Q: The target is a thermonuclease family protein from Betaproteobacteria: MQGTWPRCGVHAFALLLAWTLALSWSTAFATSLVGTVVGVSDGDTVTVLDEQHVRHVIRLAGIDAPEKGMPFGQRSKQHLSDLVFGRHVEIDGDKLDRYRRRVGIVRVNGQDANLAQVHAGLAWHYREYEREQTPQDRQTYREAEVQARQAERGLWVDAQPQAPWDWRRQRKQERR

The starting design is a 71-residue minibinder: MLSKEEFLKKAKEDLEKNVDDEELRKKIYEKLKKSPNPSKDFRKMVREDEEFRKLMKKAWDLAEEKAEEEQ

Folding the sequences together gives this model.
């Protein structure tokens, strides 16, 4: 029942930026990645080009943003783009998900863009990811969501906004 | 690392394949041509040239829309 429709634009612009060698280069033990954001696909997915011209699709860890077709989907994308597009970033995290995206925290000058999305009310704290978060990050992300809800920012102008995981589950069932 | 000529050839092919806006493709290509070493300078241009950054942001969005339509 899991979704088989990755949202990443894995094929867009990879070819514009020279050859990628990303997949097999990982014999070096590196837990962080640095590069320039060259694409934002939605409110929780970006593309980073590293110093070796290798493209990395990054899934922002610990959050789930509304899909493009959902209320606030375009705003969530735009807010993330305003924070990170064209910026030098450090990606904290080295694990790949089932769609071969790097799961991590996107930092611009040390500032956590994942958290900024939650604080703005433009992404949920993603509860199914909590086991992968430190206790401190787990608490910080939960508090940011509470504050966004109390301030009725973004998504939280609606008392009961539909969550992206429920929206994706509903659409998968409708395709049957 | 690609030579300037190889980079520009590949960039033109990628733009034509993925970006359905001729004026945008021309503007991006002309910016790349002005660089003495565009494969080395590309990330710096995205970071430091506001006009180029805006062009690339728009091109990224169009390329993703096209890729989604072709699925």
């Amino acid at each position: 029942m899991q979704g088989t429709w990755p949202r990443c634009g894995v094929h867009a612009f990879a070819l514009l930026l020279a050859w990628t060698l990303a997949l097999s280069w990982s014999t070096a033990f590196a837990t962080s990645l640095v590069g320039t954001v060259v694409g934002v696909s939605d409110g929780d997915t970006v593309t980073v080009l590293d110093e070796q011209h290798v493209r990395h699709v990054i899934r922002l860890a610990g959050i789930d943003a509304p899909e493009k077709g959902m209320p606030f989907g375009q705003r969530s994308k735009q807010h993330l783009s305003d924070l990170v597009f064209g910026r030098h970033v450090e990606i904290d995290g080295d694990k790949l998900d089932r769609y071969r995206r790097r799961v991590g925290i996107v930092r611009v000058n040390g500032q956590d863009a994942n958290l900024a999305q939650v604080h703005a009310g433009l992404a949920w704290h993603y509860r199914e990811y909590e086991r992968e978060q430190t206790p401190q990050d787990r608490q910080t992300y939960r508090e940011a969501e509470v504050q966004a809800r109390q301030a009725e920012r973004g998504l939280w102008v609606d008392a009961q906004p539909q969550a992206p995981w429920d929206w994706r589950r509903q659409r998968k069932q409708e395709r049957r | 690392m690609l030579s300037k000529e190889e980079f520009l050839k590949k960039a033109k092919e990628d733009l034509e394949k993925n970006v359905d806006d001729e004026e945008l493709r021309k503007k991006i290509y002309e910016k790349l041509k002005k660089s003495p070493n565009p494969s080395k300078d590309f990330r710096k241009m995205v970071r430091e040239d506001e006009e180029f950054r805006k062009l690339m942001k728009k091109a990224w969005d169009l390329a993703e829309e096209k890729a989604e339509e072709e699925q």

Where do they meet?

A: The site spans the target's strands around T36 to S41 and G86 to H88, a helix bearing K77 and D82, and greasy loop residues such as F13, W19 and F85. The binder faces it mainly with helices 3 and 4. All structures and binding effects here are computed from models rather than measured.

Q: In the model, does V19I with E64Q tighten or loosen the complex?

A: It tightens the modelled complex, making this candidate the current lead. On binder helix 4, E64 hydrogen-bonds to target S41; Q64 bonds to that residue's backbone and also to target K77. The binder's loop residue 19 loses steady contact with target F13. An amide can both donate and accept hydrogen bonds, which may suit this spot, though the edits are not tested separately.

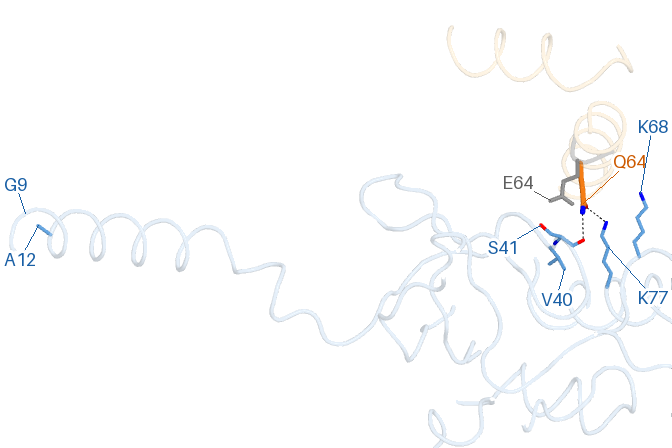
E64Q beside target S41 and K77, with the old side chain gray, the new one orange and target residues blue. Dashes in these pictures mark polar contacts in a single prediction; a bond that most other predictions lack is treated as absent in the text.

Q: Would V46L with A67D bind any differently from the current lead?

A: Yes, more strongly by prediction, and both edits carry forward. On binder helix 3, leucine keeps valine's contact with target T36 and also reaches V38. Binder residue 67, previously without a steady partner, just grazes target C8 and A12. The longer hydrophobic side chain may fit the strand better, but its share of the gain is uncertain.

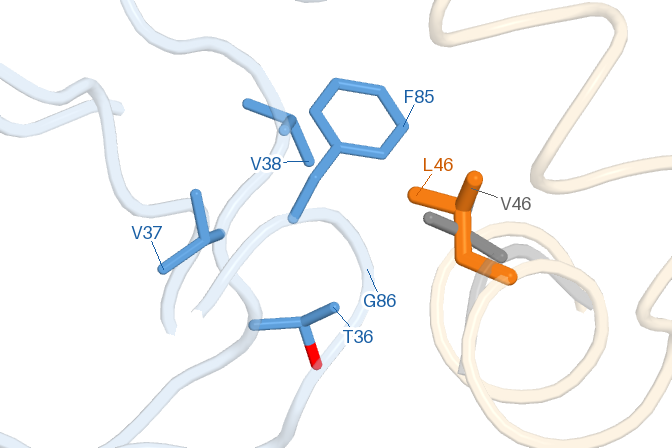
V46L near target T36 and V38, with the old binder laid onto the new pose.

Q: What do N18F and S39H do to the interaction?

A: Nothing notable; the predicted interaction holds, and the current lead stays. Binder S39 only brushes target T20 and H53, whereas histidine rests against both and hydrogen-bonds to the T20 backbone. Binder residue 18 has no steady partner in either form. The added contacts bring no evident benefit.

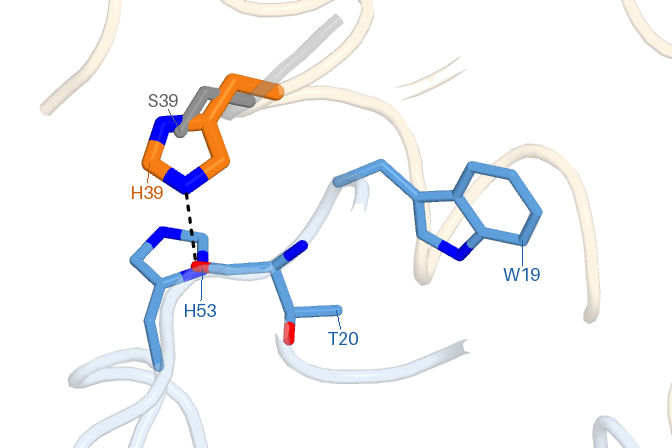
S39H with target W19, T20 and H53.

Q: Is binding preserved with K10A and K17R?

A: No, predicted binding is reduced, so neither is kept. On binder helix 1, K10 lies against target W19, while alanine merely skims target L15. Binder residue 17 makes no lasting contact either way. Losing lysine's long carbon chain against the aromatic ring is a plausible cause.

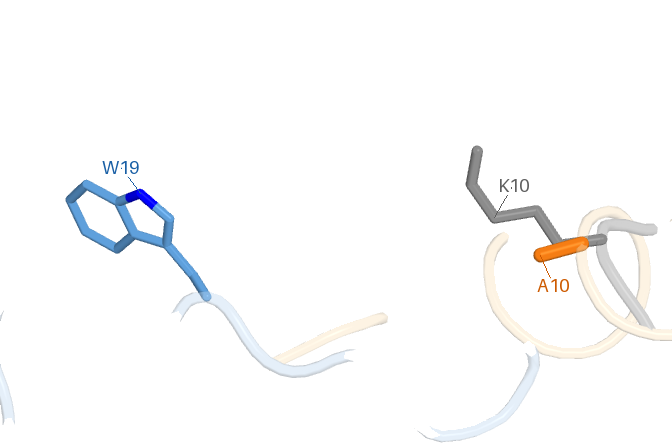
K10A beside target W19.

Q: Do K57V and W60F tighten or loosen the complex?

A: They loosen the modelled complex greatly and are dropped. Binder V57 still touches target F85 but loses lysine's salt bridge to D82. Binder F60 stays against target G39 and V40, trades F13 and V38 for T47, and lacks the ring NH with which tryptophan can bond to the V40 backbone. The binder also shifts position. Either lost polar link could matter.

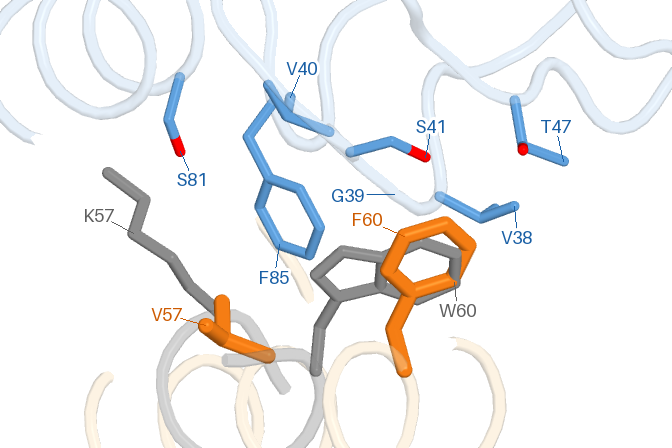
W60F and K57V with target G39, V40, T47 and F85.

Q: Would R43P with R47Q change how the binder holds the target?

A: Yes, it is predicted to bind more strongly, and this becomes the current lead. On binder helix 3, R43 touches target T36 and L49 to E51 and bonds to the D50 backbone; proline exchanges all that for contact with target H53. Binder Q47 retains arginine's hydrogen bond to target T36 and contact with H88, adding a bond between its own backbone and that of G86. The pair may seat the helix better despite the lost contacts.

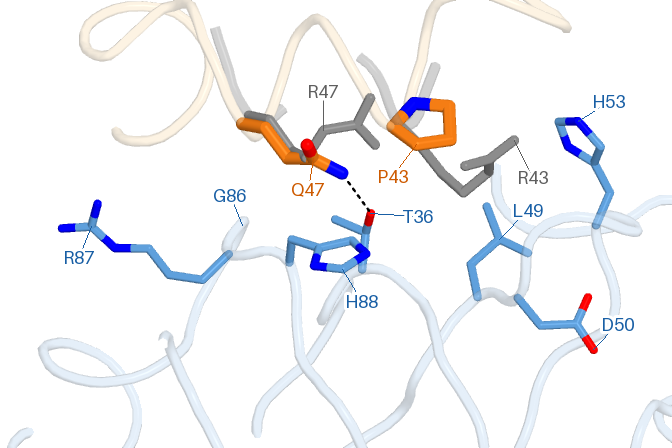
R43P and R47Q with target T36, D50, H53, G86 and H88.

Q: What happens to the interaction with L46H and D61W?

A: It loosens in the prediction, so the current lead stands. Binder H46 touches target V38 and F85 as well as leucine's present partners, T36 and G86. Binder W61 leans on target K77 and Q78, replacing aspartate's salt bridge to K77. The extra contact apparently cannot repay a lost charge pair, a polar ring in a greasy spot, or both.

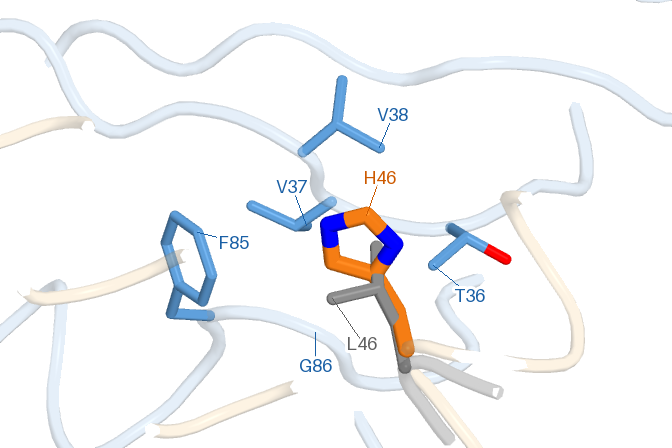
L46H among target T36, V38, F85 and G86.

Q: Does the N18I and K57V candidate preserve binding?

A: No, computed binding is reduced, and it is set aside. Binder residue 18 goes from grazing target F13 to resting on H11 and L15. Binder V57 keeps target F85 but gives up the D82 salt bridge, while binder W60 loses target F13. Both candidates containing K57V fare worse, suggesting that the bridge is useful.

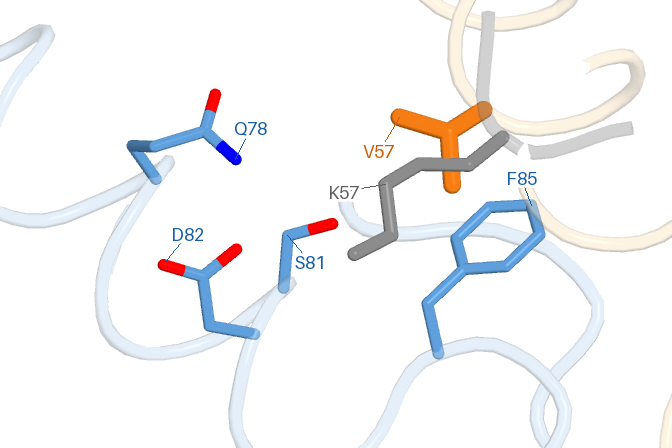
K57V near target D82 and F85.

Q: Is the modelled complex tighter or looser with W60A and Q64R?

A: Far looser in the model, so both edits are discarded. In the current lead, binder W60 lies against target A12, F13, G39, V40 and F85 and bonds to the V40 backbone, while binder Q64 bonds to target S41 and K77. This candidate cannot be placed reliably, so its contacts are unknown. Removing the large ring could leave a cavity, and arginine could repel target K77.

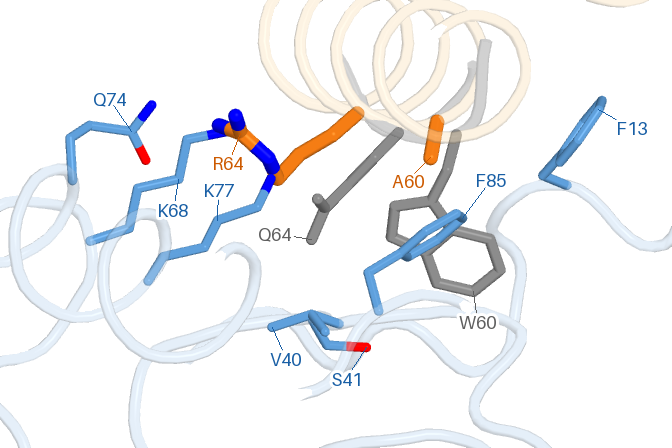
W60A and Q64R laid onto the earlier design's pose, near target F13, V40, S41 and K77.

Q: Would L24E with A63D bind any differently?

A: Yes, far more weakly by prediction, and neither is kept. Residue 24, on binder helix 2, has no steady target contact before or after. Binder residue 63 touches target F13 as either alanine or aspartate, and binder F7 loses target W19. Placing a charge against a nonpolar ring is probably costly, though L24E might also disturb the binder's own fold.

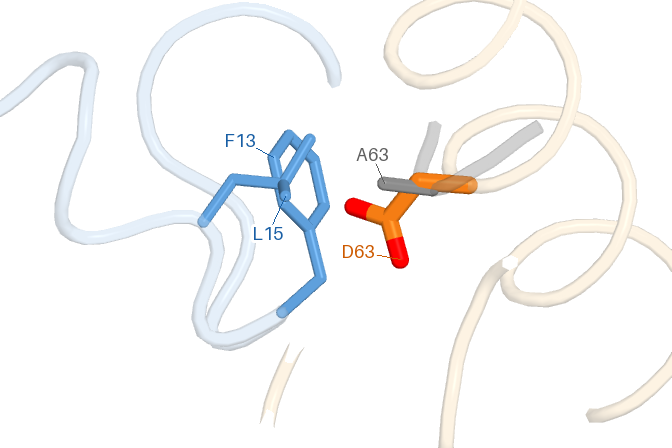
A63D beside target F13 and L15.

Q: What do M1Q and I19V do to the interaction?

A: Very little; it holds in the model, and the current lead is unchanged. Binder M1 touches target H53, while glutamine finds no stable partner. Binder I19, which is back against target F13 in the current lead, only brushes it as valine. These loop contacts seem to contribute little, or small gains elsewhere offset them.

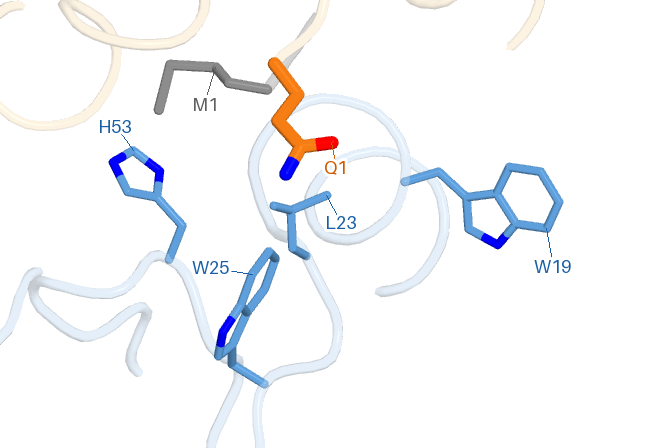
M1Q with target W19, L23, W25 and H53.

Q: Is binding preserved with F7I and F42M?

A: Yes, predicted binding is essentially preserved, though the edits are not adopted. Binder I7 loses phenylalanine's contact with target W19, while binder M42 rests on target L16 just as F42 does. Methionine appears to be an adequate hydrophobic substitute, and the contact from position 7 looks dispensable here.

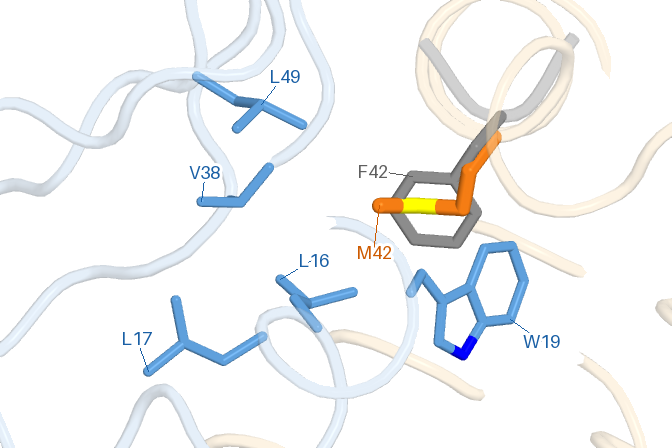
F42M near target L16, L17 and W19.

Q: Do L46Y and D67T tighten or loosen the complex?

A: They loosen the predicted complex sharply and are left behind. Binder Y46 keeps target T36 but loses G86, and binder T67 gives up aspartate's contact with target H11. The binder settles in a different position, perhaps because tyrosine is too bulky for the space leucine fills.

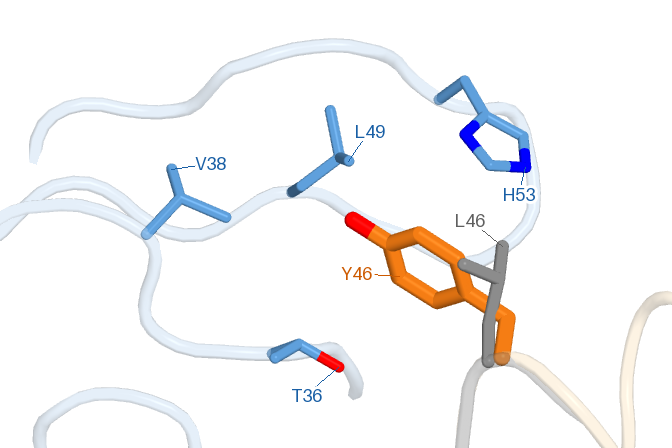
L46Y near target T36, V38 and L49, with the old binder laid onto the new pose.

Q: Would D61S with Q64Y bind differently from the current lead?

A: Yes, expected binding is much weaker, so the current lead stays. Binder S61 loses the salt bridge to target K77. Binder Y64 touches target S41 but lacks glutamine's hydrogen bonds to the S41 backbone and K77, along with its A12 contact. Together the edits strip away this polar network, which likely explains the drop.

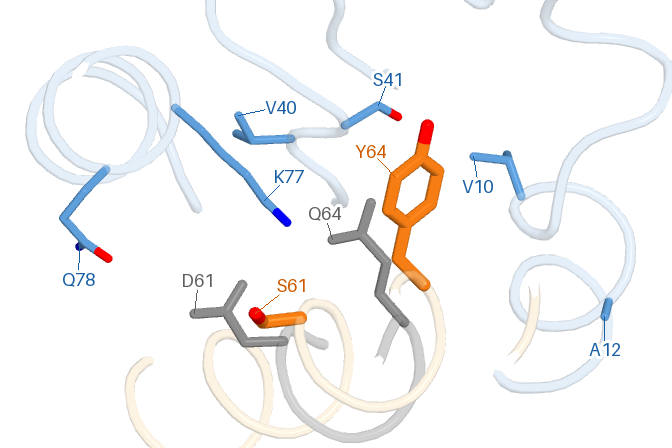
Q64Y and D61S with target A12, S41 and K77.

Q: How do F7I and L46E affect the interaction?

A: They loosen it greatly in the model and are not kept. Binder residue 7 leaves target W19 and just skims L21. Binder E46 retains target G86 but loses T36, and the binder shifts. Since F7I is tolerated alongside F42M, suspicion falls on the charge introduced where leucine meets the strand.

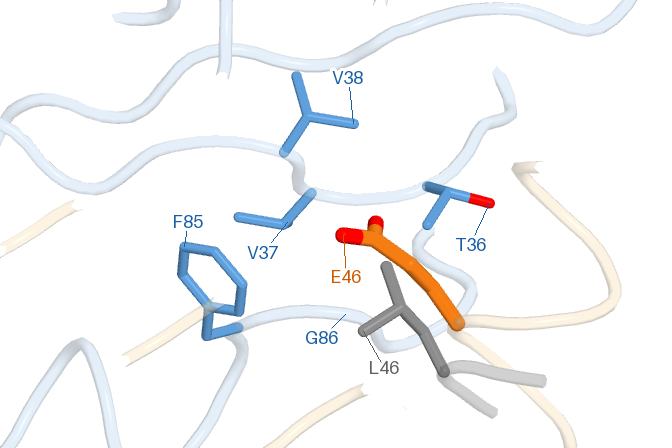
L46E among target T36, V38, F85 and G86.

Q: Does binding hold with A63I and Q64F?

A: No, predicted binding falls steeply, and both are dropped. Binder residue 63 trades target F13 for A12, L15 and L16. Binder F64 lies against target G9, A12 and S41, but its ring cannot make glutamine's hydrogen bonds to S41 and K77. Their loss, crowding at position 63, or both may outweigh the added hydrophobic contact.

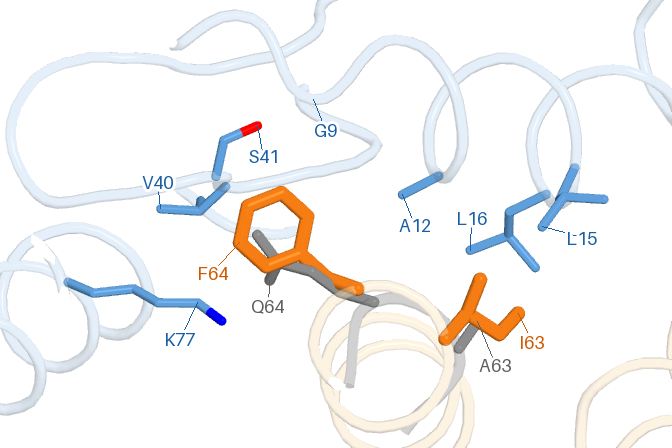
Q64F and A63I with target A12, L15, L16, S41 and K77.

Q: In the model, do F7L and Q47M tighten or loosen the complex?

A: They loosen the modelled complex, so neither carries forward. Binder L7 maintains the contact with target W19. Binder M47 still touches target H88, but the hydrogen bond to T36 and the backbone bond to G86 both disappear, making that edit the likelier cause.

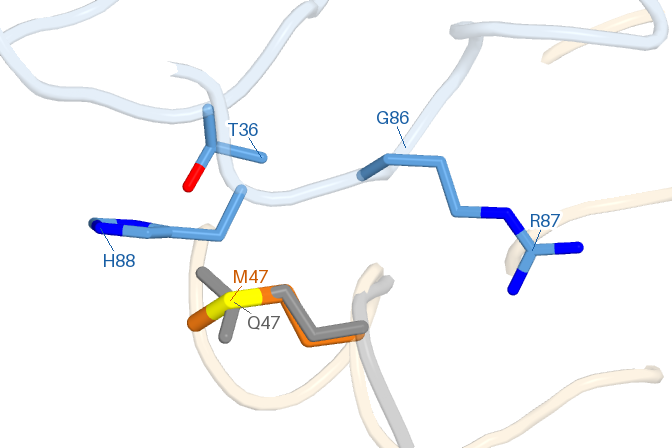
Q47M beside target T36, G86 and H88.

Q: Which design comes out best overall?

A: The one carrying V19I, R43P, V46L, R47Q, E64Q and A67D. Its interface is modelled with confidence, and it is predicted to bind far better than the start: MLSKEEFLKKAKEDLEKNIDDEELRKKIYEKLKKSPNPSKDFPKMLQEDEEFRKLMKKAWDLAQEKDEEEQ

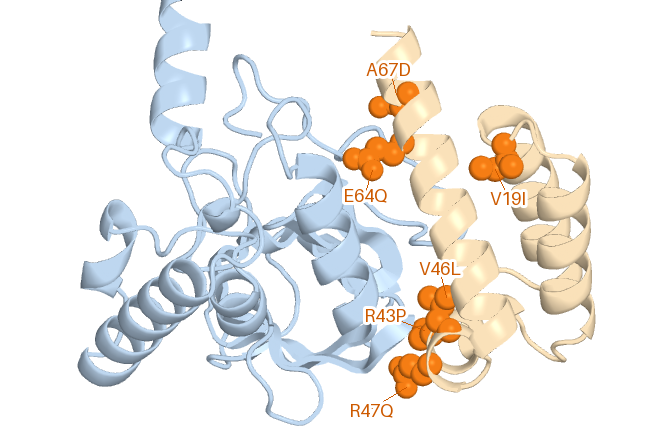
The whole final complex, with the target pale blue, the binder pale orange and side chains that differ from the start as orange spheres.

Q: What does this target want from a binder?

A: The edits come in pairs, so preferences at single positions are inferences. On binder helix 4, the predictions favor tryptophan at 60, which combines broad packing with a bond to the target's V40 backbone. Around it they favor polar partners: lysine at 57 for target D82, aspartate at 61 for target K77, and glutamine at 64 for target S41 and K77. Position 63 seems best small and nonpolar against target F13.

On binder helix 3, they favor a medium aliphatic side chain, leucine, at 46, and proline at 43 together with glutamine at 47, which bonds to target T36 and G86. Binder K10 may be worth keeping against target W19, while binder positions 1, 7, 19, 39 and 42 tolerate some change.

The predictions disfavor acidic residues at binder positions 46 and 63, aromatic rings at 46 and 64, and shrinking W60. Candidates that exchange the salt bridges or hydrogen bonds at 47, 57, 61 or 64 for hydrophobic contact are consistently predicted to bind more weakly, even when they touch more of the target.